# Mutations in a minibinder against a GH32 C-terminal domain-containing protein

The starting design is a 66-residue, three-helix minibinder that lays its first helix against a GH32 C-terminal domain-containing protein from Clavibacter michiganensis. All structures and outcomes described here are computed predictions, not experimental measurements.

Target sequence: YLPDGAGWALRSAPLDALTGREGDARAIPDARIAAATPLADAPRGPSRLRLTLTPDPADPARETRVRLASPEGGTVTVGYDAARRQAFVVRDDDPDGIMPDAYDRPATAPLPDAAPGDTVTLDLVLDDRTIEAFVDGDAAVLTSATVGTLDGASLSVEAVDGTTRVTDASWAPFDVGR

Starting binder sequence: MSEKEEERLYLMAIIFVQIWRQEYGDFKNLDELLKLVKEISKKNPEFARFLYDVALDYLEELERRR

Predicted structure:
Amino acid sequence: YLPDGAGWALRSAPLDALTGREGDARAIPDARIAAATPLADAPRGPSRLRLTLTPDPADPARETRVRLASPEGGTVTVGYDAARRQAFVVRDDDPDGIMPDAYDRPATAPLPDAAPGDTVTLDLVLDDRTIEAFVDGDAAVLTSATVGTLDGASLSVEAVDGTTRVTDASWAPFDVGR
Amino acid sequence: MSEKEEERLYLMAIIFVQIWRQEYGDFKNLDELLKLVKEISKKNPEFARFLYDVALDYLEELERRR
């Protein structure tokens, strides 16, 4: 059983062990993001979502938010806060407020070597009610169990106080013979 | 209720108990557990039943270790 909200991690496999199990990826077109922008829908079943995020040099966003809207309601957000140089995962998928207060607190991981304007890569492994976020490879790793399913989630991206370029983005199912 | 919904409520209960223990510590006795379940039942009676089952199993395991 999997704890969350206190730094416990769901460990299904090291990221490099998962790379060889992908099915046919769906490319997500490059985009310049300011307001919340829908980009794609998840394939069915476990999947891997990749995005490369670059603050626009002319108008660099303070924060970029990658939102996964659950078909059961609510959202899970994976983001990069450029001002604090940290990645985060926050869950907003408990609309009845049933979970303890700690469930709503963001999980964060610092990226102390990040420079202003640096590209950040997100590599998100989704499996039903778990998300494992790999930031800049394994420079930061954040995992959460979620009340809402991420199977069939809808992706949108939002930039805060500026613009972020999304490039090299794709969503692939894992090829598990199902 | 569907098997899929049952699995969801069970997982929610496990997550709840883990977060609760980390934030507030272990349940001290059955009375404390029943008070919590009563409050949760006001919001979601079906979830409250799963929460009770999961937390009671944990409480009984703790008491066996004493």

Along binder helix 1, Met12, Ile15, Phe16, Ile19 and Trp20 cover a largely nonpolar target surface formed by Ile98, Met99, Pro100, Tyr103, Ala145 and Val147. Binder Arg8 and Gln18 rest against target Arg129 and Pro3, respectively, and binder Glu23 forms a salt bridge with target Arg105. Elsewhere, binder Lys43 hydrogen-bonds to the backbone of target Gly97, while binder Asn44 and Phe47 touch target Ile98.

Each design is compared with the baseline, the best design up to that point.

## Y10I and N44I

The Y10I, N44I design is predicted to bind less strongly than the baseline. Beforehand, binder Tyr10 has no stable target contact, and Asn44 lies against target Ile98. The variant cannot be placed reliably on the target, so its contacts offer no explanation. Neither mutation is kept.

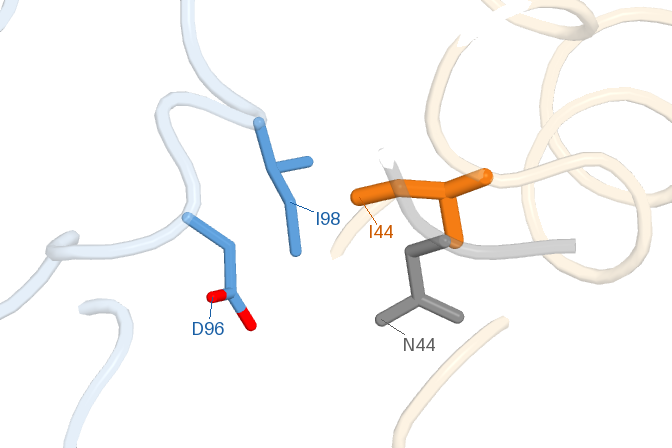
N44I near target Asp96 and Ile98, with the old side chain in gray, the new one in orange and target residues in blue. These views use one predicted model apiece and draw its polar contacts as dashes; a bond that most other predictions lack is treated as absent in the text.

## F16W and I19L

Predicted binding after F16W and I19L is essentially unchanged. Binder Trp16 still touches target Met99 and Pro100 but trades packing against Ile98 for a hydrogen bond to its backbone. Binder Leu19, like the isoleucine, meets target Pro100 and Tyr103. The binder shifts, separating its Ile15 from target Tyr103 and its Asn44 from target Ile98. These losses may offset the new bond, and the baseline stands.

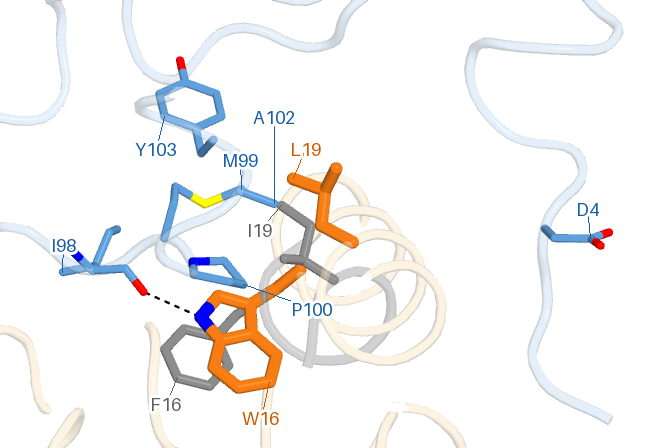
F16W and I19L beside target Ile98, Met99, Pro100 and Tyr103.

## I19A

Were the binder to take on I19A, the expected result would be improved binding. Binder Ala19 still reaches target Pro100 and Tyr103. One turn along the helix, Gln22 now touches target Ala102, and Glu23 hydrogen-bonds to that residue's backbone. The smaller side chain plausibly lets the helix settle closer, outweighing the approach of Glu23 to negatively charged target Asp101 and the loss of binder Asn44's contact with target Ile98. I19A is carried forward.

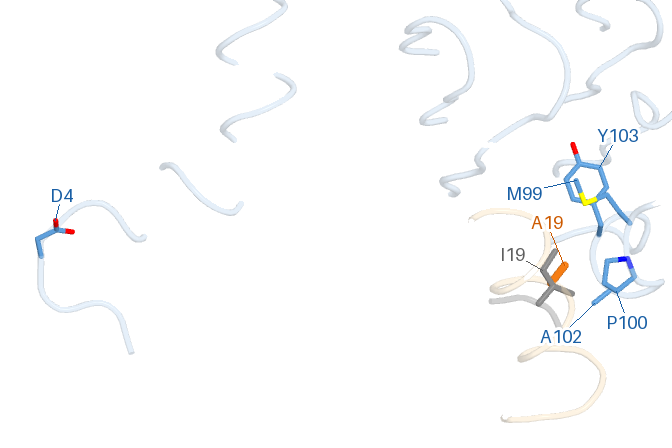
I19A beside target Pro100, Ala102 and Tyr103.

## L11H and Q22E

Introducing L11H and Q22E gives tighter predicted binding. Where binder Leu11 only grazes target Arg129, His11 rests against it and hydrogen-bonds to the backbone of target Thr146. Binder Glu22 keeps the contact with target Ala102, while binder Lys43 loses its bond to target Gly97. Histidine's flat, polar ring seems suited to a site offering both an arginine and an available backbone group, although the two mutations are not tested separately. Both join the baseline.

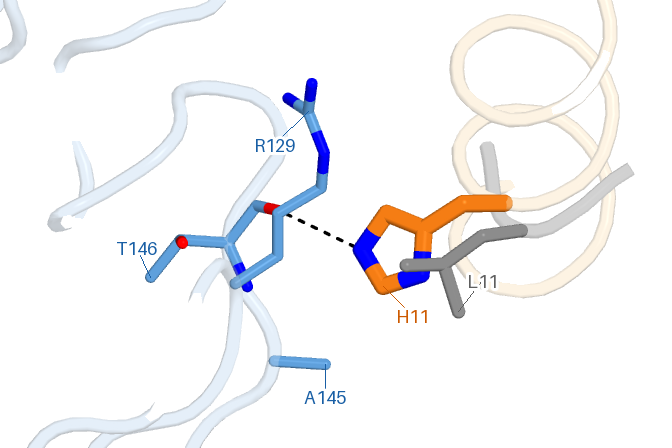
L11H beside target Arg129, Ala145 and Thr146.

## I15F and E23Q

For I15F with E23Q, the computed result is a large loss of binding relative to the baseline. Binder Phe15 retains the isoleucine's contacts except with target Met99. Binder Gln23 hydrogen-bonds to the backbone of target Asp101 and Ala102 but, being neutral, gives up the Arg105 salt bridge. Binder His11 also loses its bond to target Thr146, and binder Glu7 nears the like-charged target Asp128. Either the bulkier ring or the missing charge could be responsible, and both mutations are dropped.

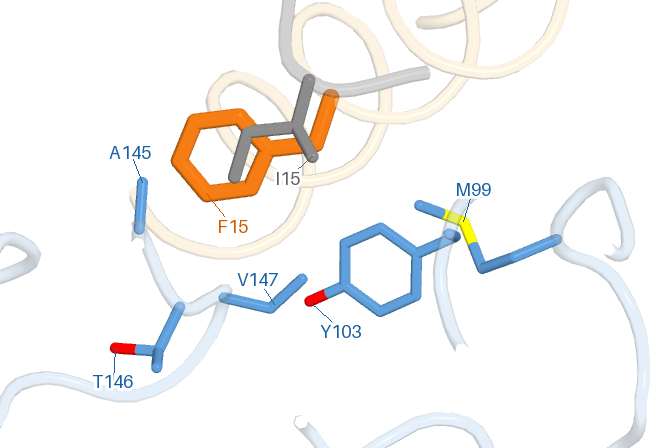
I15F among target Met99, Tyr103, Ala145, Thr146 and Val147.

## Y10L

The Y10L design is predicted to bind about as strongly as the baseline. Neither tyrosine nor leucine makes a lasting target contact from this helix 1 position, which fits the neutral result. The binder keeps Tyr10.

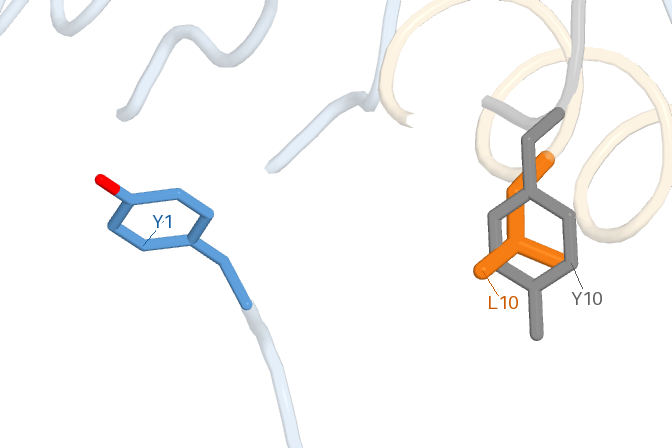
Y10L with target Tyr1.

## L34I

Modelled binding after L34I stays about the same. This exchange of similar nonpolar side chains lies in binder helix 2, where neither consistently engages the target. It is not adopted.

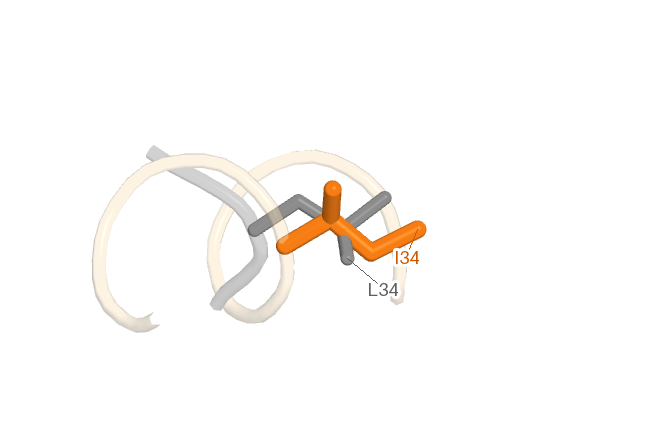
L34I, with no target residue close enough to be drawn.

## E23W

With E23W, the binder would be expected to suffer a large loss of binding. Binder Trp23 lies against target Asp101, Ala102 and Arg105, but forms neither the Arg105 salt bridge nor the Ala102 backbone hydrogen bond. Removing the like-charge pairing with Asp101 and restoring the bond from binder Lys43 to target Gly97 do not compensate. This single mutation suggests that glutamate's polar interactions matter more here than added surface. Glu23 stays.

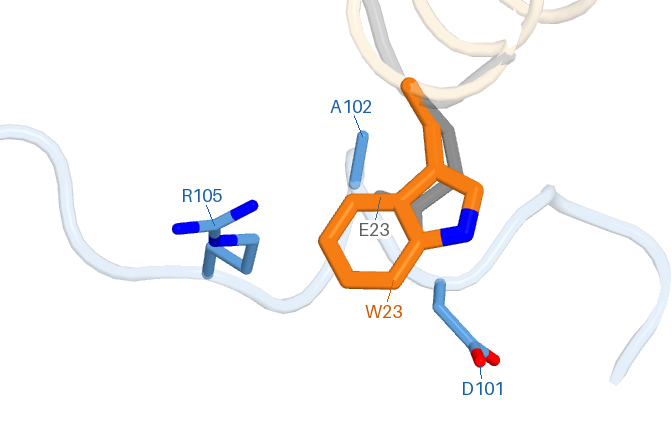
E23W beside target Asp101, Ala102 and Arg105, with the old binder laid onto the new pose.

## Y10K and F16L

Introducing Y10K and F16L gives much looser predicted binding. In the baseline, binder Phe16 spans target Ile98, Met99 and Pro100, while Tyr10 has no regular partner. The variant has no dependable bound arrangement. Loss of the aromatic ring over the target loop is a plausible cause, but tolerance of leucine at position 10 does not establish tolerance of lysine. Both mutations are discarded.

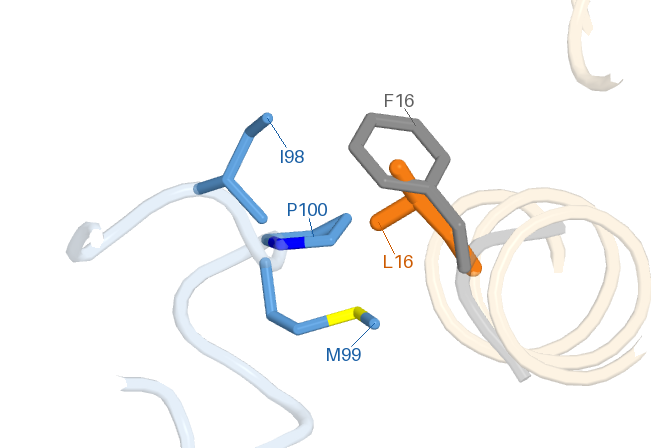
F16L beside target Ile98, Met99 and Pro100, with the variant laid onto the earlier design's pose.

## A19R and N44L

For A19R with N44L, predicted binding falls far below the baseline. Binder Ala19 sits against target Pro100 and Tyr103, whereas Asn44 only brushes target Asp96. The variant's placement is too uncertain to assign new contacts. A long, charged arginine probably fits poorly where alanine is favored, though N44L may contribute. The baseline is retained.

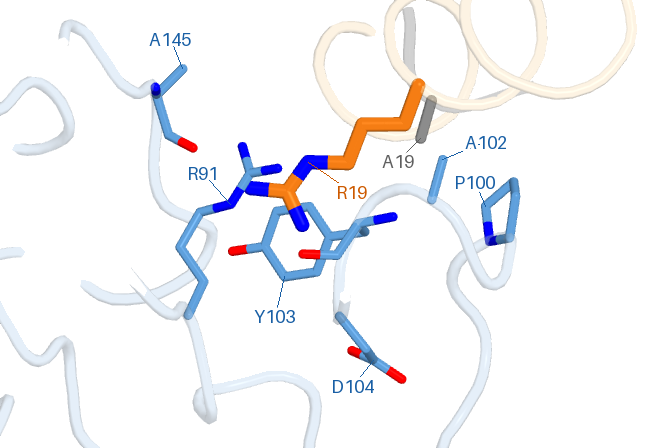
A19R near target Pro100, Ala102 and Tyr103, with the variant laid onto the earlier design's pose.

## R8L and E22L

The R8L, E22L design is computed to bind less strongly than the baseline. Binder Leu8 preserves the contact with target Arg129, but Leu22 scarcely reaches target Ala102, against which glutamate sits. That weakened contact may matter, as may replacing two charged side chains with nonpolar ones. Neither mutation is kept.

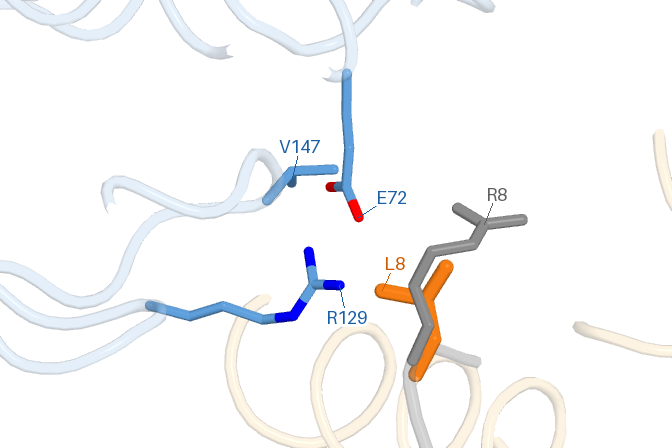
R8L near target Glu72, Arg129 and Val147.

## I15M and F47V

Predicted binding after I15M and F47V is reduced. Binder Met15 holds target Ala145 and Val147 but loses Met99, Tyr103 and Thr146. In binder helix 3, the short Val47 retains little of phenylalanine's contact with target Ile98. Thinner nonpolar packing at either site could explain the decline, and the baseline stands.

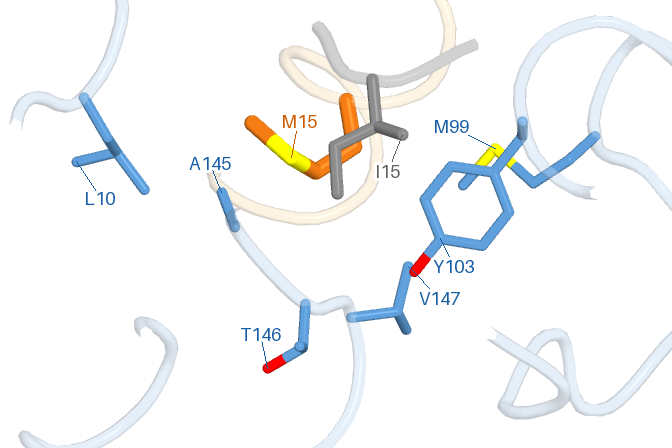
I15M among target Met99, Tyr103, Ala145, Thr146 and Val147.

## I15L and F27W

Were the binder to take on I15L and F27W, the predicted result would be stronger binding. Binder Leu15 stays on the target segment from Ala145 to Val147 while losing Met99 and Tyr103. Binder position 27, in a loop, has no persistent target contact before or after. The contacts do not explain the gain, and neither mutation can be credited alone. Both are carried forward.

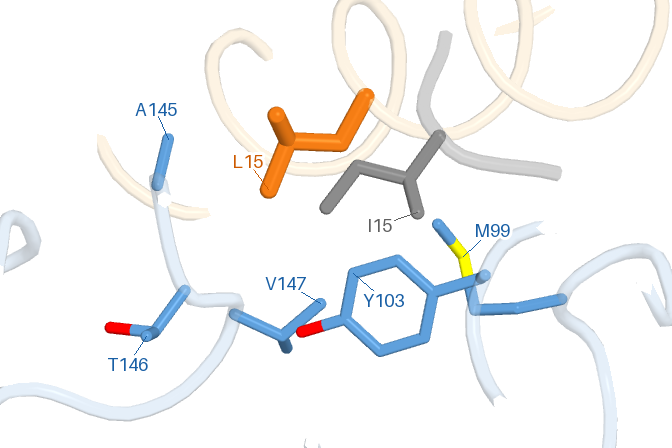
I15L among target Met99, Tyr103, Ala145, Thr146 and Val147.

## I40V

Introducing I40V leaves predicted binding roughly steady. Shortening this helix 2 side chain removes most of its contact with target Ile98, but binder Asn44 now meets that residue, possibly compensating. The baseline keeps Ile40.

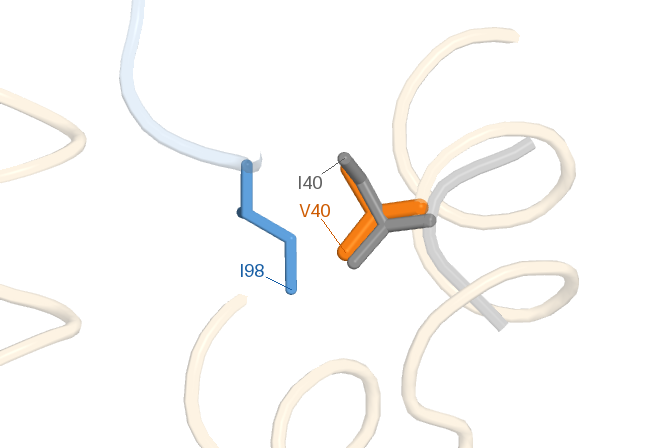
I40V beside target Ile98.

## W20F

For W20F, the modelled result is a loss of binding relative to the baseline. Binder Phe20 still touches target Pro100, but the pose changes: binder Leu15 gains target Tyr103, and binder Lys43 loses target Ile98. The larger tryptophan ring may seat the binder better over the proline. Trp20 is retained.

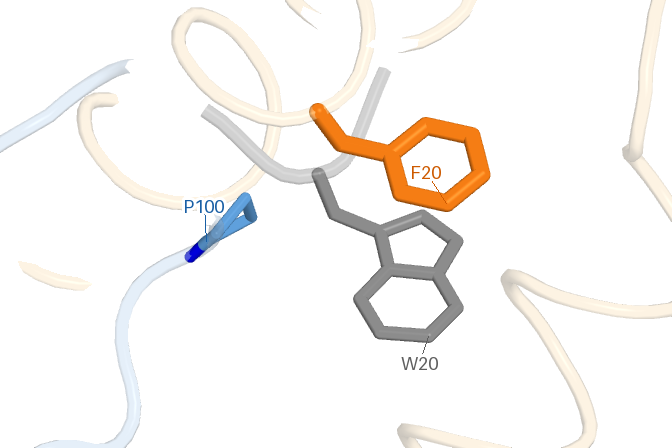
W20F beside target Pro100.

## R8D and Q18L

The R8D, Q18L design is predicted to bind less strongly than the baseline. Binder Asp8 adds a salt bridge to the existing contact with target Arg129 but approaches the like-charged Asp128. Binder Leu18 reaches target Leu2 and Ala9, whereas the baseline's Gln18 has no stable contact. As the binder shifts, its Ile14 meets target Ala9, its Lys4 pairs with target Asp128 while nearing Arg129, and its Lys43 leaves target Ile98. Repulsion and displacement may outweigh the added contacts. Neither mutation is adopted.

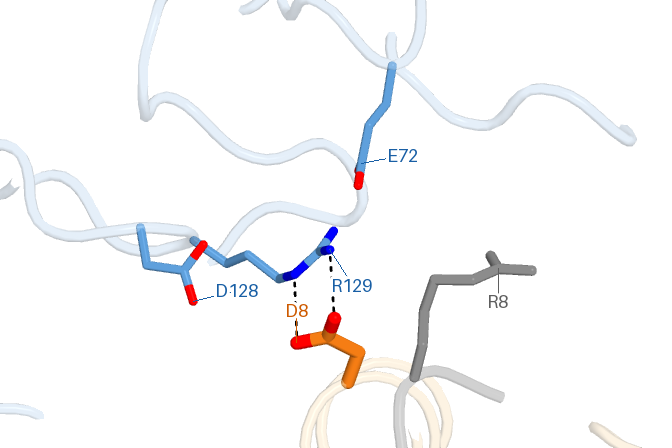
R8D near target Glu72, Asp128 and Arg129.

## Final design: L11H, I15L, I19A, Q22E and F27W

The best design overall carries these five mutations. It is predicted to bind far better than the starting design, with a confidently modelled interface.

Final binder sequence: MSEKEEERLYHMAILFVQAWREEYGDWKNLDELLKLVKEISKKNPEFARFLYDVALDYLEELERRR

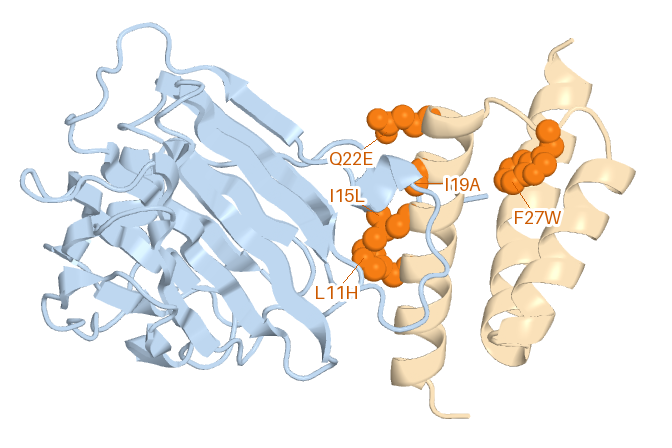
The final complex, with the target in pale blue, the binder in pale orange and side chains that differ from the start as orange spheres.

## What the target wants from a binder

The predictions favor a nonpolar helix face over target Ile98 to Pro100 and Ala145 to Val147. On the binder, this means Met12, an aliphatic Leu15, an aromatic residue at 16, a small alanine at 19 and tryptophan at 20. Binder Ile40, Lys43 and Phe47 also cover target Ile98, and binder Ile14 meets target Pro3 and Trp8.

Polar residues are favored on either side. Binder Glu23 engages target Arg105 and the Ala102 backbone. Binder His11, which bonds to the target Thr146 backbone, is favored together with Glu22.

The predictions disfavor tryptophan at binder position 23 and the smaller phenylalanine at 20. Less directly, paired mutations caution against arginine at 19, leucine at 16 or 22, phenylalanine or methionine at 15, glutamine at 23, valine at 47, and replacing Arg8 or Asn44. Extra contacts alone are a poor guide to predicted binding, particularly when they displace the binder or sacrifice its polar interactions.